Side-chain changes in a minibinder against a Kutzneria TetR-family repressor

The starting design is a 66-residue minibinder that rests two helices against a largely helical surface of its target, a TetR-family transcriptional repressor from Kutzneria.

Target sequence: MTRPLRADSERTMRAILDAANQVLAENPAATLQQIADAAGVARTTVHRRFASREALMEALVLDMLAQLEAVIDDSRPETAPPLVALHELSAGYITVKGRWRLTDVHPTEFEHGEAIERIKARNRALFQRLADTGTIAPDTDLEWAVRVFFALLHEAIERRAVTGNSPDTLAALVTSTLVGGLRGV

Starting design: SRRRREERELRRKARQYIRYFFEFPMPESELDNLVDFFVDKFPGVDPEDIRRHVYALYDYFKLNPQ

Predicted starting complex, target first:
């Protein structure tokens, strides 16, 4: 049976990264062998792809950043109605960030500043559009607003883990809190 | 049939999702952009049904502001 080598390689990489996310969250001292076992691949396959645990951790961070950029792309923050983009972005961020199990690993510990800066710039630009359209106050401190947005997302992710609420339900809560505030509570 | 029930359920979910955004002011100039977005998001729903729903919501909330 013949399959494209690229598709098999991508499937193998995903299996390794998913296993690493789970295994390292439970055992930070886990070996590449233990990750390979969890991924259902040969130890040599993992060692050929990753020279070290640090290289694997870097690949995990890259994969998360790529998933975040895909969420941003799908929300169309430059062209969609700003409120819709904000909701879609919230739901996607809750999904992707909620799958990240390695709370002690921060992207800033790795040389991936360009992807991080690109993501920050796109988030800020969306908040500028929210202000420009009157969805939030025109004089809103945009750096503050983005920080509050991520604080609300963090709370939503923790709430999902406890309640099982869908990302769309939690995104509506994040969006309405950010845009409408808590009037009437 | 199961297929028809699934189509009605998908349409119901799409309409519920769309209605949420009309809890906020929605300018008329955004309606076509909104329709385009939801048509892409809900490919199993008749695009004309989405358009009619979006415009019906706009007309309703224009006359019944919250």

Residues numbered up to 66 here belong to the binder, and all higher numbers to the target. From binder helix 1, Y17, Y20, F21 and F24 cover target L83, V84, H87, A172, S176 and V179, with hydrogen bonds from Y17 to E88 and from Y20 to the A172 backbone. On helix 2, N33 and L34 meet the target loop at P81, F37 and F38 touch V84, and D40 and K41 form salt bridges with R76 and E88, respectively.

All complexes are models, and the binding outcomes drawn from them are predictions, not measurements. Each step alters the reference, the best design up to that point, and is compared with it.

Step 1. F24Y is predicted to be helpful. The helix 1 ring keeps target L83 and V179 and trades S176 for T175, while binder Y20 loses its hydrogen bond to A172. Tyrosine may suit this border of nonpolar and hydroxyl-bearing residues, although no new hydrogen bond appears. The variant becomes the reference.

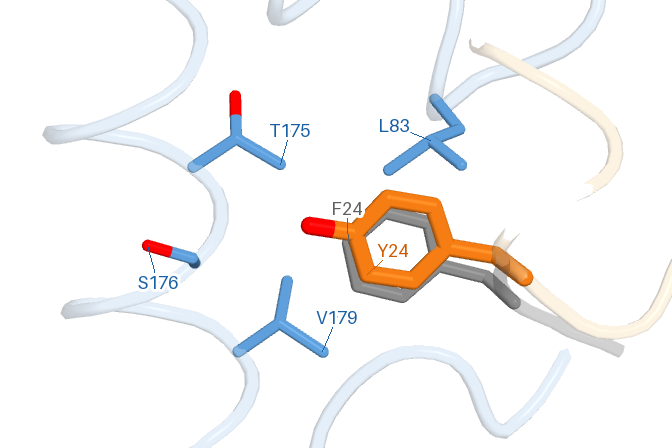
F24Y beside target L83, T175, S176 and V179, with the old side chain gray, the new one orange and target residues blue. Each close-up shows one of several predicted models, with close polar atoms joined by dashes; the text goes by what most predictions agree on, which may be fewer bonds.

Step 2. Together, Y17F, F21E, Y24F and L34F are strongly disfavored by the calculation, and no reliable complex emerges. The set removes the hydroxyl that bonds to target E88, puts a charge where F21 covered V84 and H87, undoes step 1 and adds bulk at P81. Burying a glutamate is plausibly costly, but the effects cannot be separated.

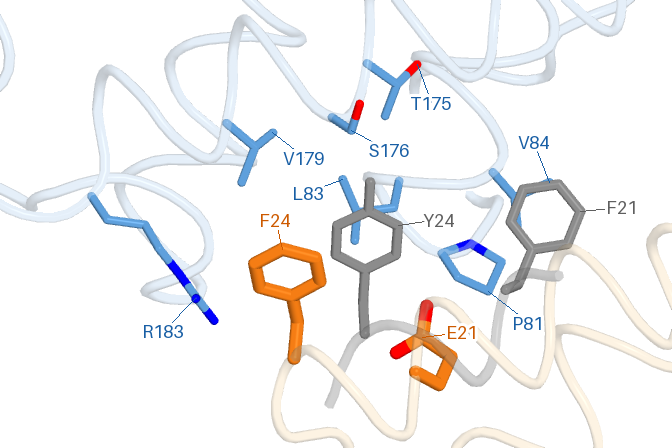
Y24F and F21E with target P81, L83, V84, T175 and V179.

Step 3. Y17S is predicted to be harmful. Tyrosine lies against target H87 and bonds to E88, whereas serine holds no lasting contact. Binder Y24 also slips from T175, and D40 packs less against R76. A hydroxyl apparently needs the ring's reach to be useful here.

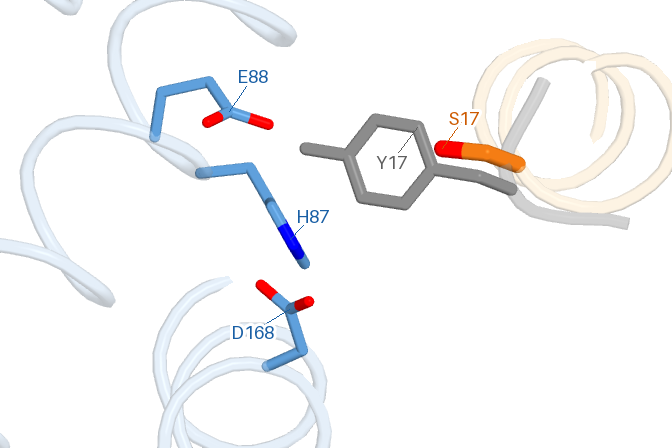
Y17S near target H87, E88 and D168.

Step 4. The calculation strongly disfavors N33V. The helix 2 asparagine rests on target P81, and with valine the binder cannot be placed with confidence. Valine branches close to the backbone and is a mediocre helix former, so it may fit poorly beside this loop.

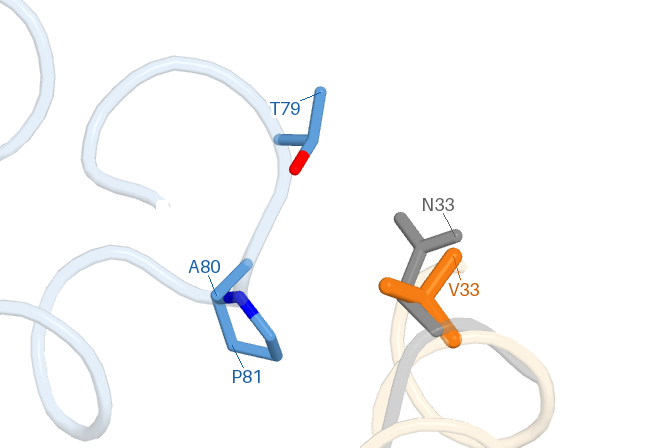
N33V beside target T79, A80 and P81.

Step 5. Y17R, F37Y, F38V and K41E are jointly predicted to be very harmful, leaving the placement uncertain. They replace the ring on target H87, add a hydroxyl to the ring lying between R76 and V84, shrink another V84 contact and turn a salt-bridge partner of E88 into a like charge. Any of these could contribute.

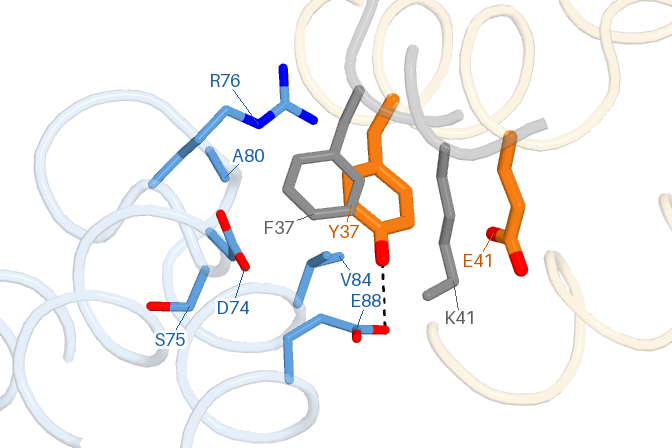
F37Y and K41E with target R76, A80, V84 and E88.

Step 6. The combination Y17L, F21Y, F37L and D40Q is also strongly disfavored, with no dependable pose. Leucines replace the rings on target H87 and A80, a hydroxyl arrives near V84, and the charge paired with R76 disappears. Lost aromatic surface is a possible cause, not isolated here.

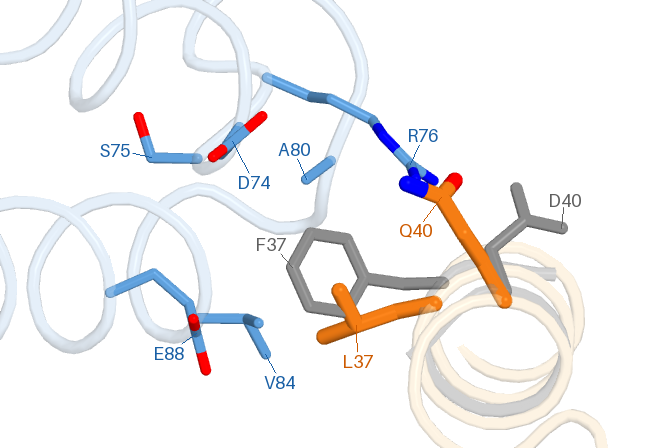
F37L and D40Q, laid onto the reference pose, with target R76, A80, V84 and E88.

Step 7. F21I with D40A is predicted to be very helpful. The binder shifts: position 21 leaves target V84 and H87 for P81, and A40 still touches R76 without a salt bridge. On helix 1, R12 now pairs with D168, and K13 with both E88 and D168. Y20 leaves A172, and Y24 moves from L83 and T175 to P82 and T133. The smaller side chains may permit a better seating, though neither can be credited alone. This is the new reference.

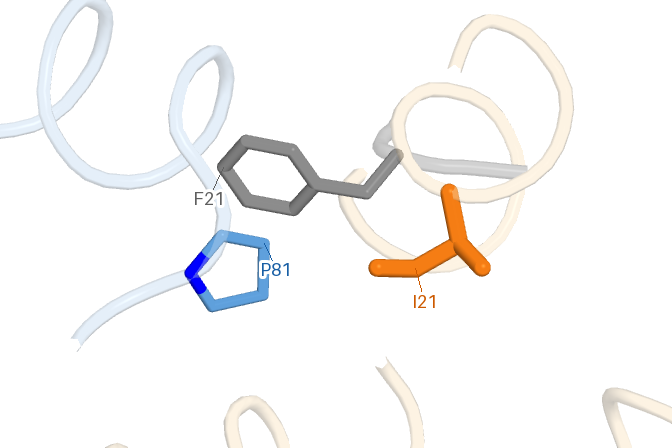
F21I beside target P81, with the old binder laid onto the new pose.

Step 8. R12A, R15E, M26Q and E30Q together are strongly disfavored by the calculation, which finds no trustworthy pose. R12A removes a salt bridge to target D168, and E30Q neutralizes a helix 2 residue resting on P81. Neither R15 in helix 1 nor M26 in the connecting loop has a persistent target contact. This step cannot apportion the loss.

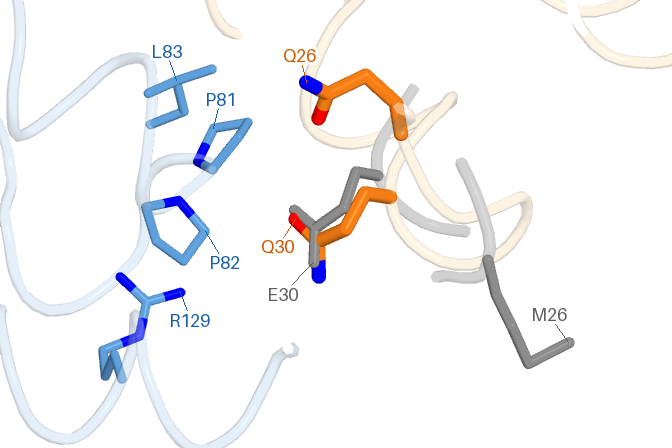
E30Q and M26Q with target P81, P82, L83 and R129.

Step 9. Pairing R19K with N33D is predicted to be very harmful, and the complex becomes uncertain. R19, in helix 1, has no regular target partner, and lysine retains its charge. N33D places a negative charge against target P81, which makes it the likelier suspect.

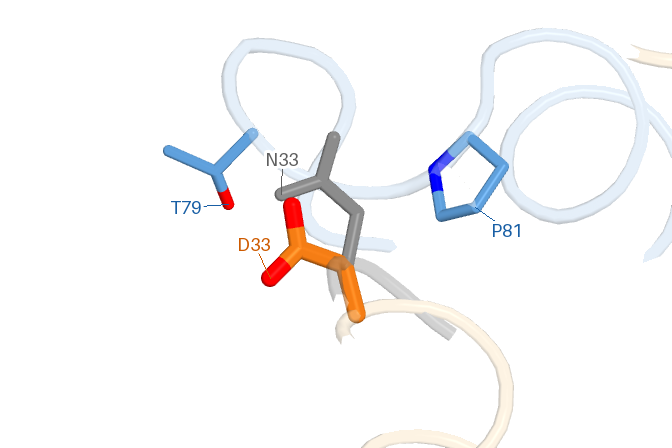
N33D beside target T79 and P81.

Step 10. The calculation strongly disfavors Y24F with A40D, which restore two starting residues. No convincing pose remains. The ring on target P82 and T133 loses its hydroxyl, and the residue on R76 regains its charge. Restoring a potential salt bridge is thus no guarantee of improvement, though either change could be responsible.

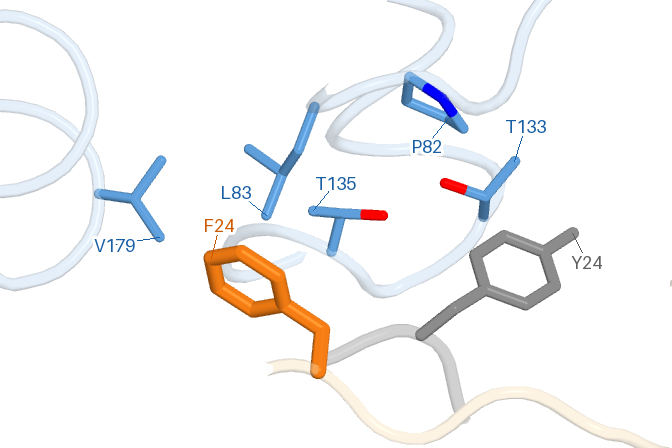
Y24F, laid onto the reference pose, with target P82, L83, T133, T135 and V179.

Step 11. On its own, N33D is predicted to be very harmful. The residue on target P81 keeps its shape but gains a charge, and the model no longer settles on a placement. This suffices to account for step 9. The charge may be unwelcome in this setting, where binder E30 sits about a helical turn away.

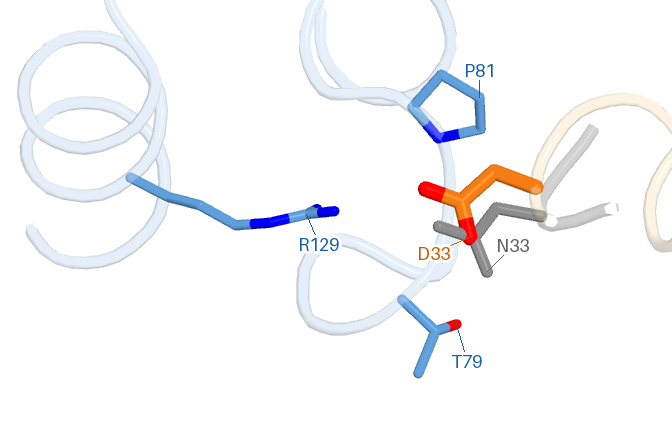
N33D, laid onto the reference pose, with target T79, P81 and R129.

Step 12. M26Q alone is strongly disfavored, again without a reliable complex. The loop methionine has no consistent target contact in the reference, so the contacts do not explain the result. It may support the binder's own packing. This change could by itself account for step 8.

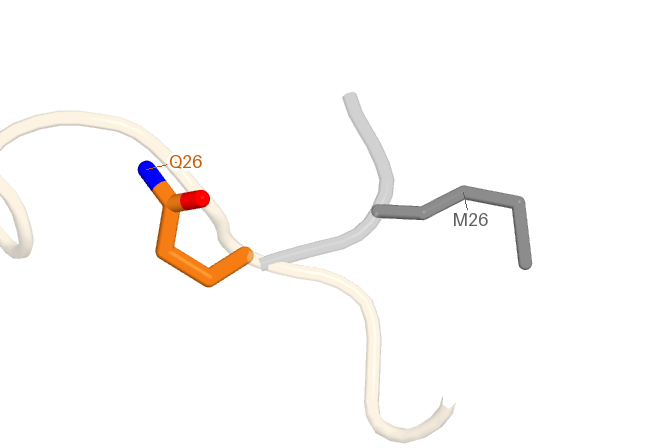
M26Q laid onto the reference pose, with no target residue near enough to be drawn.

Step 13. E30Q is predicted to be harmless, with essentially no gain or loss. Glutamine rests on target P81 as glutamate does, suggesting that this contact does not need the charge. The reference is unchanged.

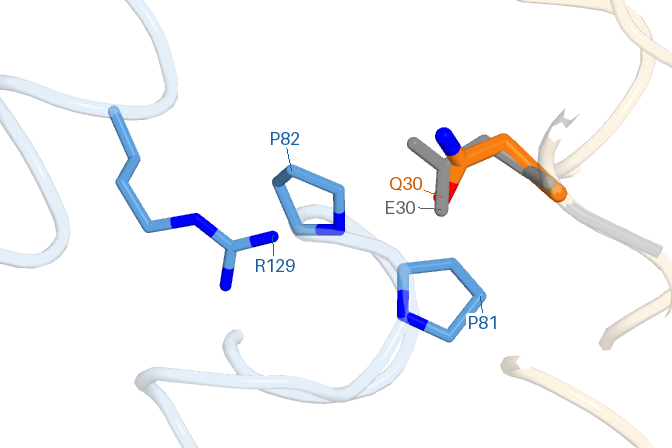
E30Q with target P81, P82 and R129.

Step 14. Y17S, now tried on the shifted reference, is strongly disfavored by the calculation. Tyrosine covers target V84, H87 and E88 and bonds to E88, while serine only grazes E88. The binder moves, R12 and K13 lose their salt bridges, and new contacts from Y20 to D168 and T169 do not compensate. Read with step 3, this suggests that Y17 anchors both poses.

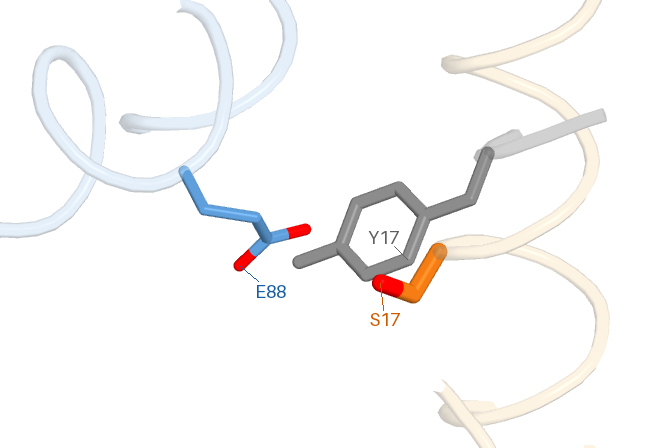
Y17S near target E88, with the old binder laid onto the new pose.

Step 15. K13L, P25G, E30Q and N33D together are predicted to be helpful. L13 gives up lysine's salt bridges and only brushes target E88 and D168. In the loop, a faint contact of P25 with T133 gives way to one of G25 with R183. Q30 and D33 both stay on P81. Elsewhere R12 packs against D168, Y24 reaches S176 and M26 meets P81, while Y20 leaves V84, I21 leaves P81 and E23 leaves L83.

N33D, so costly in step 11, is therefore accommodated. Neutralizing position 30 may relieve repulsion between neighboring acids, or glycine may let the loop settle differently; neither idea is tested separately. All four changes enter the reference.

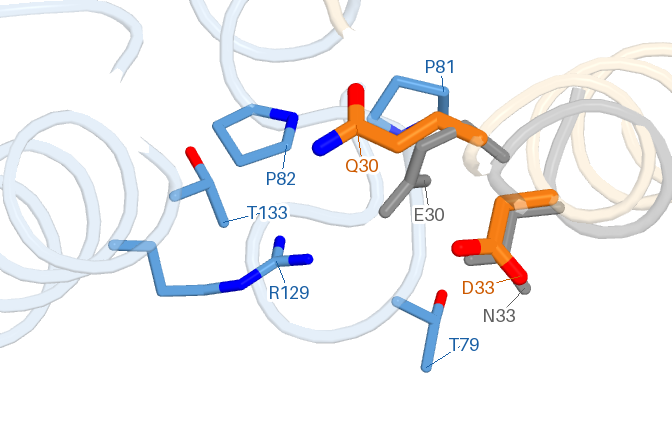
E30Q and N33D with target T79, P81, P82, R129 and T133.

Step 16. L34P is predicted to be very harmful. Leucine packs against target V84, and the proline variant has no credible pose. Proline lacks the backbone NH needed within a helix, so it probably distorts helix 2 as well as removing nonpolar surface.

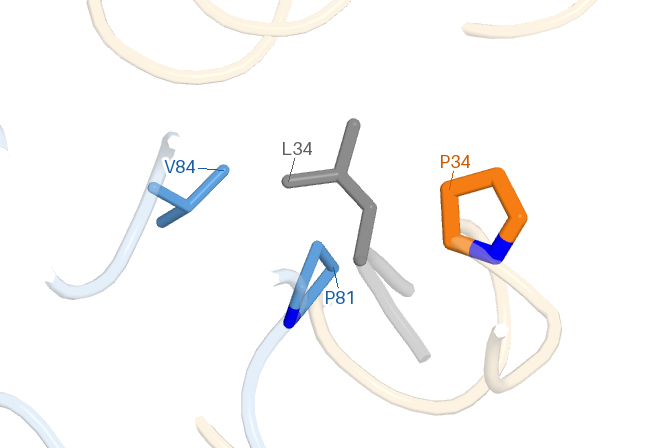
L34P near target P81 and V84.

Step 17. The calculation disfavors Y20R. The helix 1 tyrosine spans target L83, H87 and T175 and bonds to H87, whereas arginine offers only a hydrogen bond to T175. Y24 gains L83, but packing is lost between R12 and D168, Q16 and H87, and M26 and V84. A flexible, charged chain seems a poor substitute for a ring on this partly nonpolar patch.

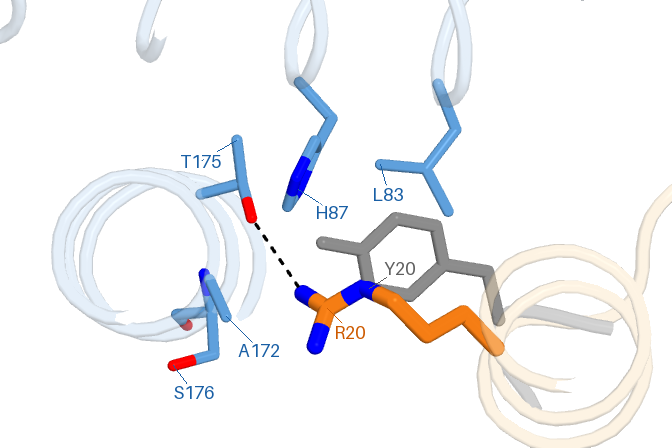
Y20R with target L83, H87, A172, T175 and S176.

Step 18. As a group, R12Y, L13Q, Q30D and F37L are predicted to be very harmful. Y12 loses the salt bridge and hardly reaches target D168, although Q13 bonds to it. The shorter D30 only skims P81. L37 keeps R76 and E88 but surrenders S75, A80 and V84. Contacts of Y20, Y24 and M26 rearrange, and Q16 leaves H87. The lost charge pair and reduced coverage are both plausible causes, and the variant is not kept.

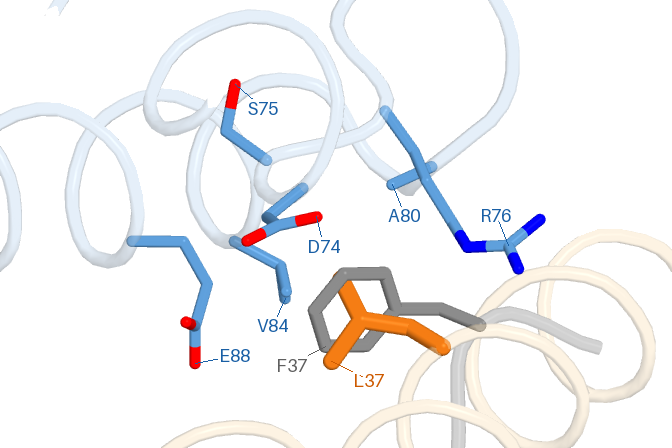
F37L with target S75, R76, A80, V84 and E88.

The best design overall is that of step 15, carrying K13L, F21I, F24Y, P25G, E30Q, N33D and D40A. The calculation strongly favors it over the start and models its interface with confidence.

Final design: SRRRREERELRRLARQYIRYIFEYGMPESQLDDLVDFFVAKFPGVDPEDIRRHVYALYDYFKLNPQ

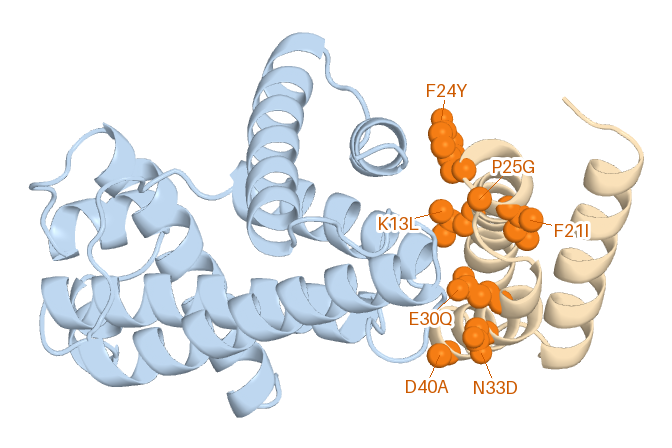
The final complex, with the target pale blue, the binder pale orange and side chains that differ from the start as orange spheres.

For this target, the predictions favor aromatic and nonpolar coverage of P81, L83, V84 and H87, bordered by polar partners. The clearest preferences are for binder Y17, bonding to target E88, and Y20, bonding to H87. Y24 is preferred to phenylalanine in the original pose, and in the final one it touches S176 and makes a backbone hydrogen bond to R183. M26 and L34 supply nonpolar packing on V84. F37 spans the surface from S75 to E88, though it is only ever changed in company. At the edges, positive R12 and K41 complement target D168 and E88, while binder E9 remains near the like charge of D168.

The smaller I21 and A40 are favored as a pair, and not every salt bridge needs keeping, since those of D40 and K13 both disappear in improved designs. The predictions argue against serine at 17, arginine at 20, glutamine at 26, valine at 33 and proline at 34. Aspartate at 33 depends on context: it is disfavored alone and accepted alongside L13, G25 and Q30.